# A minibinder at the Mop domain of Vibrio cholerae ModC

A tryptophan on a β-strand was the landmark of the binding site on the target, the Mop domain of the molybdenum import ATP-binding protein ModC from Vibrio cholerae serotype O1. All structures and effects on binding reported here were computed, and none was measured in a laboratory.

Target sequence: ASSIRNILPARIVAIEHQQPSKKSVSLKLELAPHCYLWAVVTEWAHAELALEVGMPVFAQIKGVSVAQRD

Starting minibinder, 76 residues: SMRTYRWRIGNLRFELDIPAGEPKPHVYLDKDDNLVLRFGKNTVRLPLDNLVAASGLSEEEVRERIEEMRRYVRQN

Backbone model:
Amino acid sequence: ASSIRNILPARIVAIEHQQPSKKSVSLKLELAPHCYLWAVVTEWAHAELALEVGMPVFAQIKGVSVAQRD
Amino acid sequence: SMRTYRWRIGNLRFELDIPAGEPKPHVYLDKDDNLVLRFGKNTVRLPLDNLVAASGLSEEEVRERIEEMRRYVRQN
Repeated sequence: ASSIRNILPARIVAIEHQQPSKKSVSLKLELAPHCYLWAVVTEWAHAELALEVGMPVFAQIKGVSVAQRD
Repeated sequence: SMRTYRWRIGNLRFELDIPAGEPKPHVYLDKDDNLVLRFGKNTVRLPLDNLVAASGLSEEEVRERIEEMRRYVRQN
């Protein structure tokens, strides 16, 4: 598949939990030094992937999804 | 100290923090329709098609938002 163009290496630099009734978490993603993009993921994805500050991830811009990278 | 530029392209929220003493950033669309952010030694390139798909805006609206970003940085 050609979707590799839609994937950006990033690092999580902040995680903001919303109101308890919301099922989503906001991530601040560092795309380059001092350059950030805010993404929203489900609380399920946050828990399943054990997302934490400092974690390197791949961000898929098209739908704003993340995956751990090394 | 930092100078912070914040902008939105529909659903996408960007933040660029420029350290004091560094030149202000350059923001533009290149000939291959990539949004280019150049600042210090860094370059971030984001294809226009990806911005359109992720933002929820039309291509025309995304182009307009990018031009607004460029003008804001230049007028600073």

In the starting model, binder strand 2 paired with the target through backbone hydrogen bonds from Arg13, Glu15 and Asp17 to target Trp38, Tyr36 and His34, respectively. Binder helix 1 lay against target Arg5, Asn6 and Ile61. Each round applied script-chosen changes to the reference, meaning the best design up to that point.

## The paired strand and its neighbours

In round 1, the Glu15Met/Leu16Tyr/Asn42Leu variant had a looser predicted grip than the starting design. Binder Glu15 had formed a salt bridge with target Lys28, and binder Leu16 had rested on target Cys35. Methionine cannot keep that charge pair, a plausible cost, but the variant could not be placed reliably enough to show new contacts.

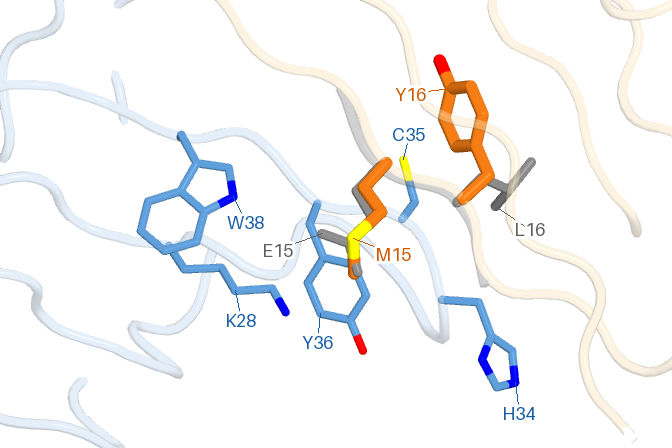
Glu15Met/Leu16Tyr, with old side chains in gray, new ones in orange, and target residues, including Lys28, Cys35 and Tyr36, in blue. Throughout, dashed lines are the polar contacts of just the one model drawn; the text counts only contacts that most of the models share.

Applying Leu16Tyr/Asn42Met in round 2 left predicted binding about flat, and the reference was retained. Binder Asn42 had only grazed target Pro33, and the new arrangement was again uncertain. Because both rounds shared Leu16Tyr, the earlier decline probably involved Glu15Met or the leucine at binder position 42.

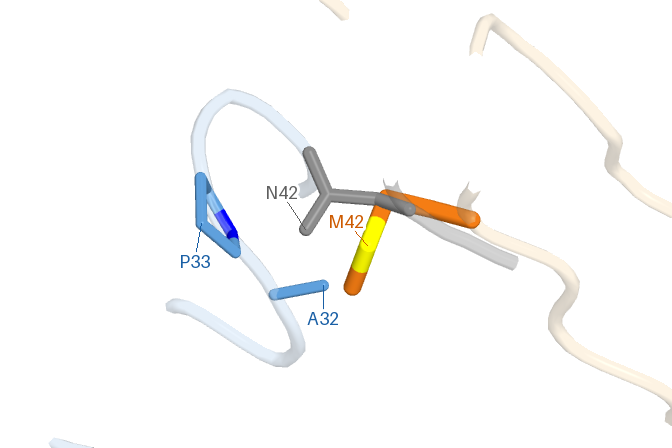
Asn42Met beside target Ala32 and Pro33.

With Met2Ser/Val44Lys in place, the round 3 binder was predicted to underperform the reference. Binder Met2 had lain against target His34, while binder Val44 had brushed target Ala32 and Cys35. No dependable complex emerged, although a charged lysine might be poorly suited to that largely nonpolar spot.

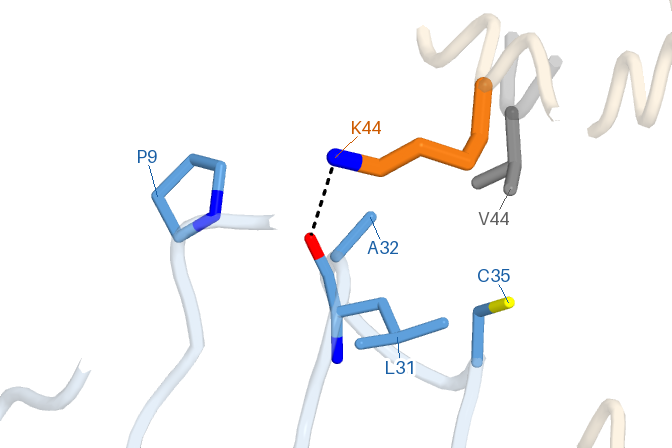
Val44Lys with target Pro9, Leu31, Ala32 and Cys35.

Round 4 introduced Met2Thr/Asp17Ser/Val44Phe, and the modelled grip loosened. Binder Asp17 had bonded to target His34 through its backbone, which serine could in principle also do. Lost methionine packing or crowding by phenylalanine therefore seemed possible causes, but the binder's position was too uncertain to tell.

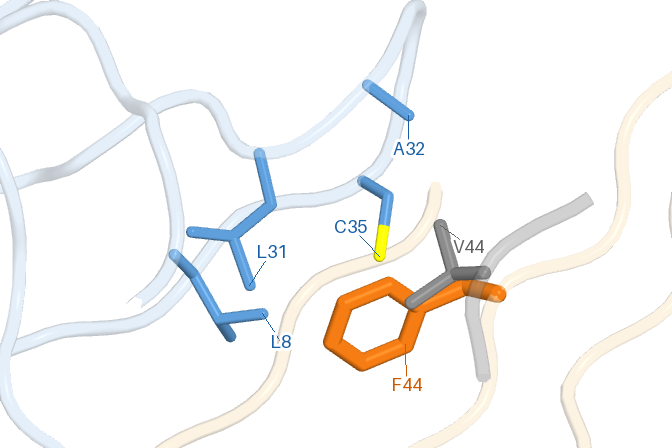
Val44Phe with target Leu8, Leu31, Ala32 and Cys35.

## Helix 1 and the surface around target Ile61

Under Arg13Glu/Asp17Thr/Asn50Asp in round 5, predicted binding went down. Binder Arg13 had lain along target Trp38, and binder Asn50 had hydrogen bonded to target Asn6 and the Arg5 backbone while touching Ile61. Aspartate lacks asparagine's side-chain hydrogen bond donor, which may have mattered, though no trustworthy structure was available to check this.

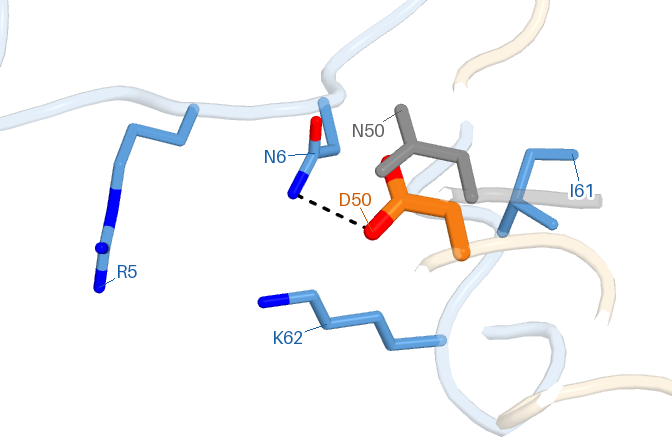
Asn50Asp among target Arg5, Asn6, Ile61 and Lys62.

Carrying Val44Thr/Asn50Met, the round 6 binder was predicted to outbind the reference slightly, and it became the new reference. Binder Met50 gave up the asparagine's hydrogen bonds and nestled against target Asn6, Leu8 and Ile61, while binder Thr44 settled onto target Cys35. Elsewhere, binder Glu15 gained a hydrogen bond to target Trp38 and binder Asp17 a salt bridge to target Lys28, although binder Met2 and Phe39 lost packing. A flexible nonpolar side chain plausibly suited the leucine and isoleucine surface, but neither change was tested alone.

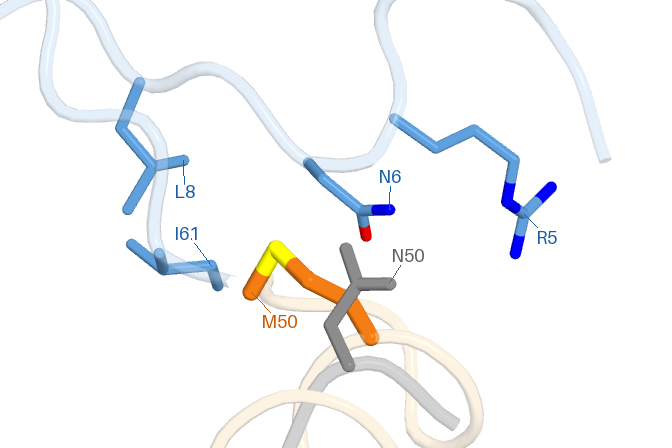
Asn50Met among target Arg5, Asn6, Leu8 and Ile61.

## The target loop at Pro33 and His34

The Ala20Glu/Asn42Tyr/Arg74Glu variant of round 7 gripped more tightly in the prediction, and all three changes were carried forward. Binder position 42 contacted target Pro33 before and after, whereas binder positions 20 and 74 had no persistent partner. An aromatic ring offers proline a broad face, and this may have helped, but an effect of the added negative charge could not be excluded.

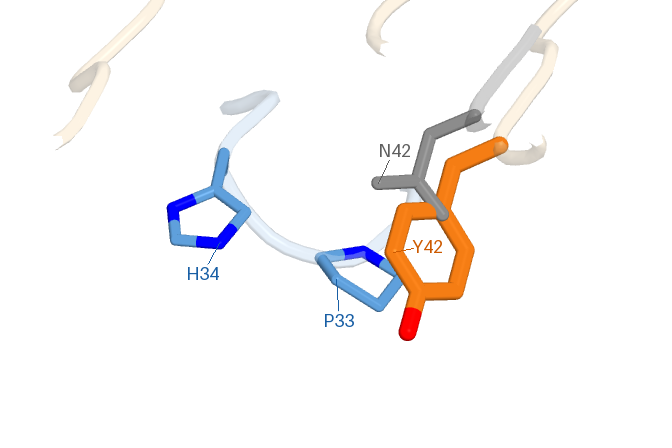
Asn42Tyr beside target Pro33 and His34.

When Met2Glu/Trp7Gln/Leu37Ile was applied in round 8, predicted binding rose sharply, and this design became the reference. Binder Glu2 hydrogen bonded to target His34, which methionine had only skimmed. Binder Ile37 kept the leucine's contact with target Cys35, binder position 7 still made no lasting contact, and binder Leu12 lost its packing against target Leu37. These modest differences did not fully explain so large a gain.

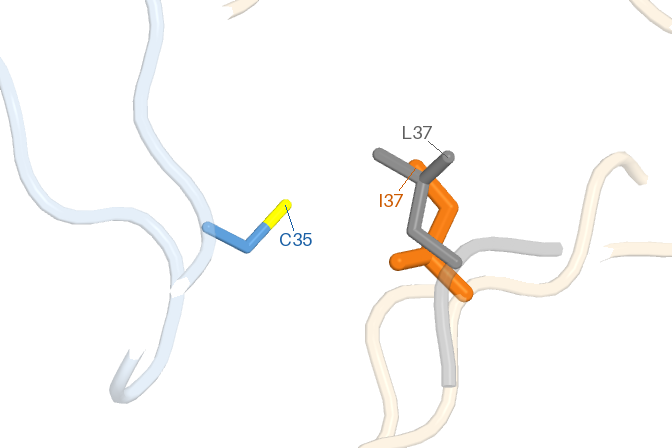
The binder's Leu37Ile beside target Cys35.

## Strand 2 along target Leu37 and Trp38

With Phe14Leu/Pro19Asn, the round 9 binder was expected roughly to match the reference, and it was not adopted. Binder Leu14 preserved the phenylalanine's contact with target Leu37, suggesting that a smaller hydrophobic residue could serve. Binder Asn19 touched target His34 more lightly than proline had, and the bond from binder Glu2 disappeared. Added packing by binder Glu15 and Asp17 may have compensated.

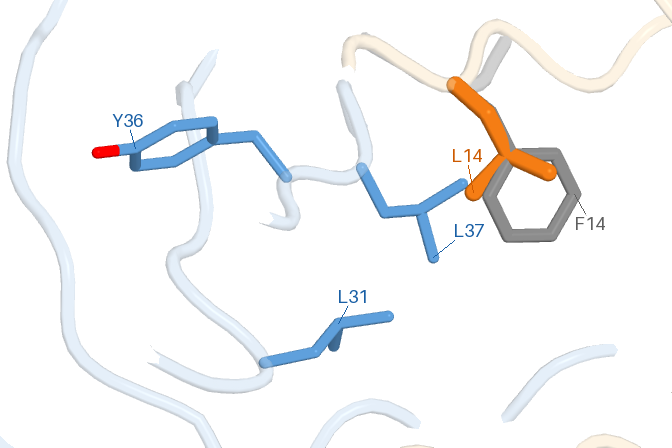
Phe14Leu with target Leu31, Tyr36 and Leu37.

In round 10, Arg13Ile/Pro19Thr/Tyr42Leu gave a far looser computed grip. Binder Ile13 retained both backbone pairing and packing with target Trp38. However, binder Thr19, Glu2 and Phe39 all lost their hold on target His34, and binder Leu42 met target Ala32 instead of Pro33. Disruption around this loop was a plausible cause, alongside removal of the arginine.

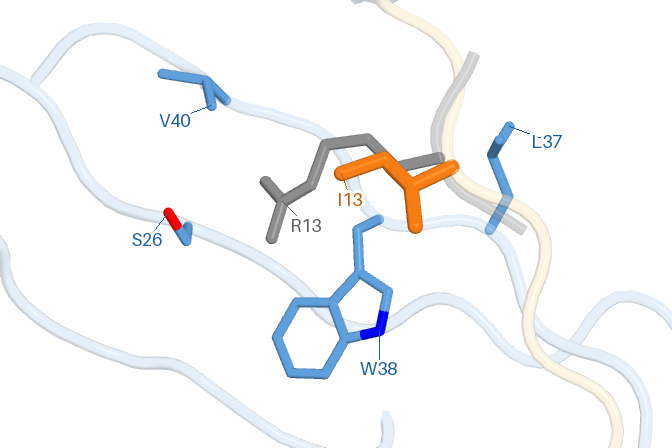
Arg13Ile with target Ser26, Leu37, Trp38 and Val40.

Introducing Arg13Val/Phe39Leu/Ala54Phe in round 11 lowered predicted binding. Binder Val13 and Leu39 kept the earlier contacts with target Trp38 and His34. Binder Phe54 reached beyond target Ile61 to Ala59 and Gln60, while binder Thr44 came away from target Cys35. The bulky ring may have shifted the binder, enlarging one contact at another's expense.

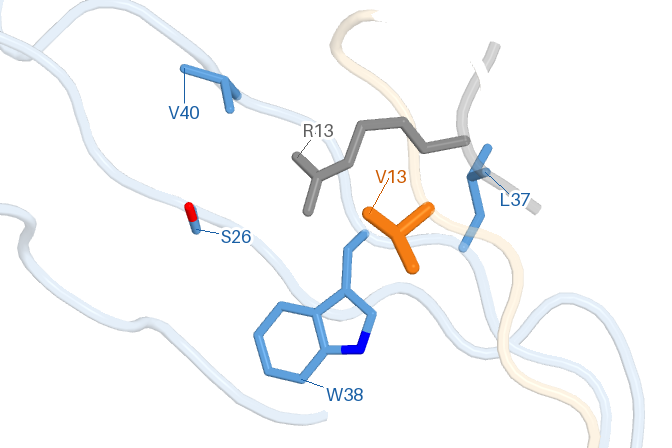
Arg13Val with target Ser26, Leu37, Trp38 and Val40.

Bearing Arg13Leu/Phe14Met/Thr44Trp, the round 12 binder was predicted to fall far short of the reference. Binder Leu13 still paired with target Trp38, but binder Met14 scarcely reached target Leu37. Binder Trp44 remained against target Leu31 and Cys35, while binder Ile37, Leu46 and Glu2 lost their contacts with target Cys35, Leu8 and His34, respectively. This was consistent with an oversized side chain wedging the surfaces apart.

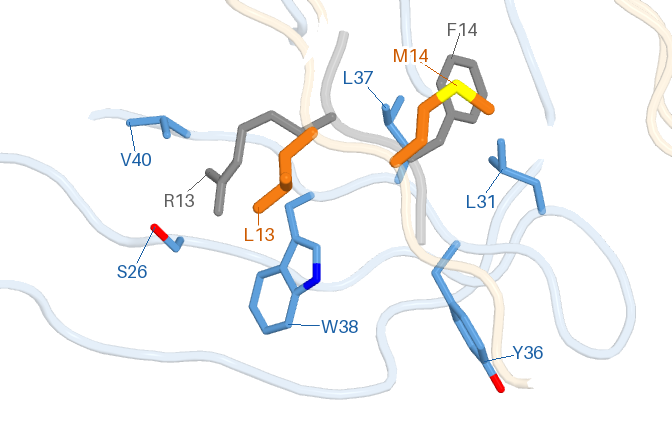
Arg13Leu/Phe14Met near target Leu31, Tyr36, Leu37 and Trp38.

For Phe14Trp/Glu15Leu/Phe39Ser in round 13, the modelled grip was much looser, and no reliable placement was found. Leucine could not reproduce the side-chain bonds of binder Glu15 to target Lys28 and Trp38. The two binder phenylalanines had rested on target Leu37 and His34, so any of the three changes could have contributed.

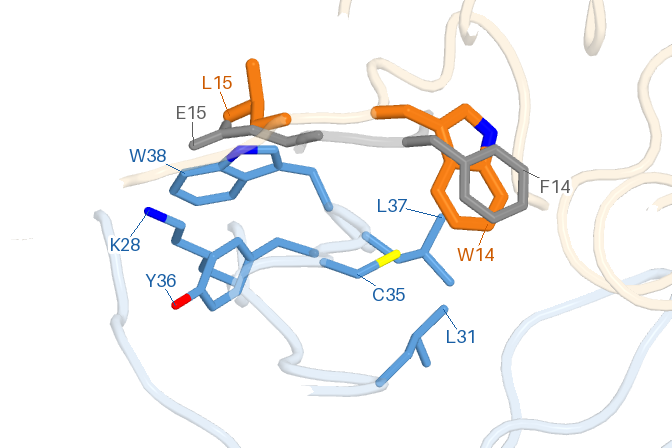
Phe14Trp/Glu15Leu near target Lys28, Tyr36, Leu37 and Trp38.

## The helix contact and the central strands

With Phe14Leu/Ala54Tyr applied in round 14, computed binding went down. Where alanine had touched target Ile61, binder Tyr54 hydrogen bonded to the backbone of target Gln60 and Gly63. Binder Leu14 now only brushed target Tyr36 and Leu37, binder Glu15 lost its salt bridge, and binder Glu2 and Thr44 also lost contacts. Since Phe14Leu had been tolerated in round 9, displacement by the tyrosine was the likelier cause.

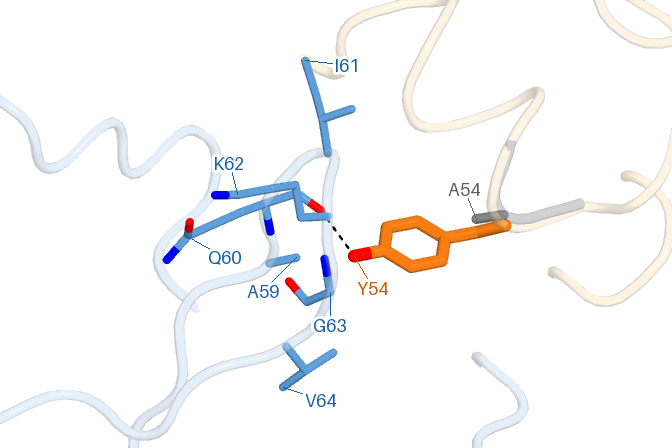
Ala54Tyr near target Gln60, Ile61 and Gly63, with the old binder laid onto the new pose.

With Glu15Val/Leu16Ala/Leu46Ile in place, the round 15 binder was predicted to underperform the reference by a wide margin. The changes removed the binder carboxylate facing target Lys28, shortened the side chain on target Cys35 and reshaped the one on target Leu8. Both charge pairing and packing probably suffered, although the new geometry remained unresolved.

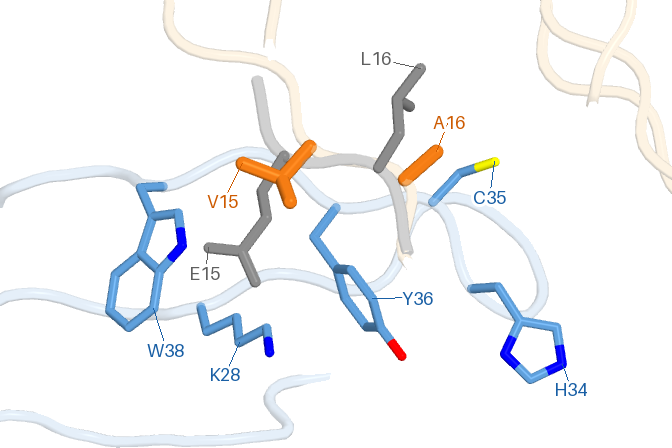
Glu15Val/Leu16Ala near target Lys28, Cys35, Tyr36 and Trp38.

The Phe39His/Tyr42Asn/Met50Asp variant of round 16 had a weaker predicted hold. Binder His39 made only glancing contact with target Pro33 and His34, and binder Asn42 met target Ala32 and Pro33. Binder Asp50 gained a hydrogen bond to target Asn6 but brought a charge beside target Ile61. The new bond apparently did not offset the loss of nonpolar surface and of contacts from binder Glu2 and Thr44.

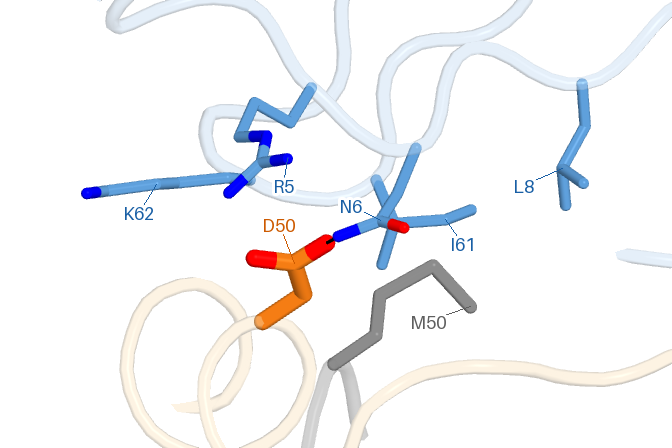
Met50Asp among target Arg5, Asn6, Leu8, Ile61 and Lys62.

## The rim at target His34 and Arg5

Applying Glu2Ile/Gly21Asp/Pro47Ser in round 17 reduced predicted binding. Binder Ile2 could not hydrogen bond to target His34, and binder Ser47 only skimmed target Arg5, where proline had packed. Binder position 21 had no steady contact in either form, although replacing glycine could have restricted its loop.

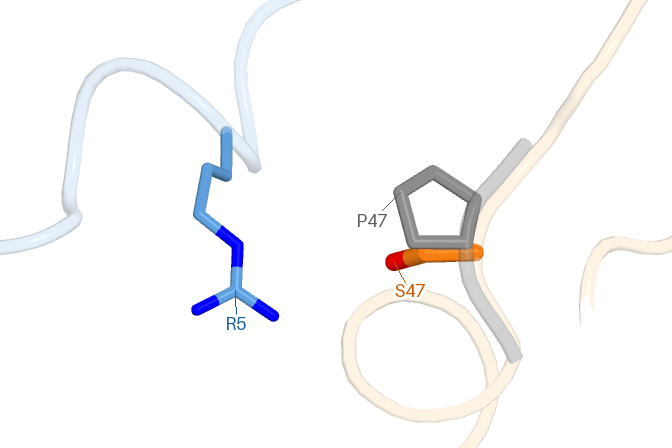
Pro47Ser beside target Arg5.

With Glu2Gln/Pro23Ser, the round 18 binder was expected to bind far more weakly than the reference. Binder Gln2 lost the hydrogen bond to target His34, and binder Ser23 lost proline's faint contact with the same residue. That bond had also vanished in round 9 without a net penalty, so the contacts alone did not explain the size of the drop. The lost charge or a more flexible loop may have contributed.

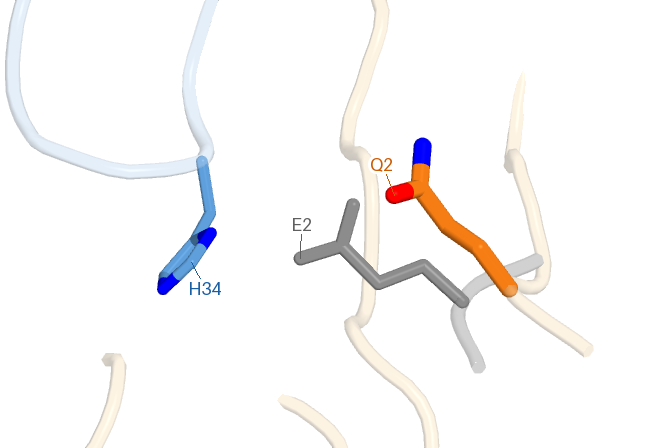
Glu2Gln beside target His34.

## The interface as a whole

The best design was that of round 8, which was predicted to bind far better than the start, with moderate confidence in its interface. It carried Met2Glu/Trp7Gln/Ala20Glu/Leu37Ile/Asn42Tyr/Val44Thr/Asn50Met/Arg74Glu.

Final sequence: SERTYRQRIGNLRFELDIPEGEPKPHVYLDKDDNLVIRFGKYTTRLPLDMLVAASGLSEEEVRERIEEMRRYVEQN

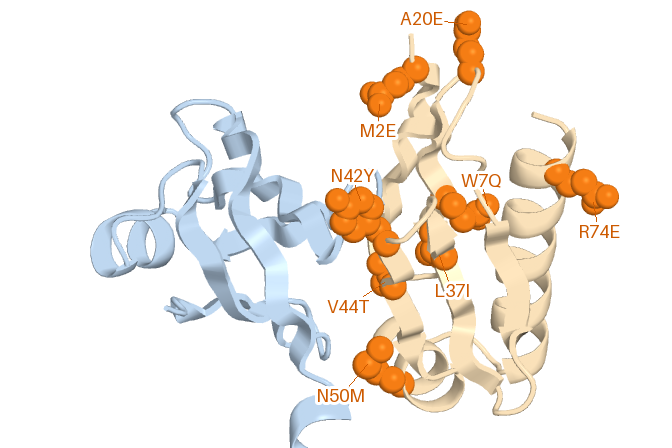
The whole final complex, with the target in pale blue, the binder in pale orange and side chains that differ from the start as orange spheres.

The predictions favored a binder strand paired with the target from His34 to Trp38. On that strand they favored Glu15 facing target Lys28 and Trp38, Arg13 against target Trp38, phenylalanine or leucine at position 14 on target Leu37, and a sizeable side chain such as Leu16 on target Cys35. Around target Pro33 and His34, the preferred binder offered aromatic Tyr42 and Phe39 together with acidic Glu2. Compact binder Ile37 and Thr44 covered target Cys35, nonpolar binder Leu46, Met50 and Ala54 covered target Leu8 and Ile61, and binder Pro47 and Asp49 engaged target Arg5 through packing and a salt bridge.

Because changes always came in groups, these preferences remained inferences. Within that limit, the predictions favored keeping binder Arg13, Glu15 and Glu2, and avoiding bulky or charged residues at binder position 44, aspartate at 50 and large aromatic rings at 54, even where these added local contacts.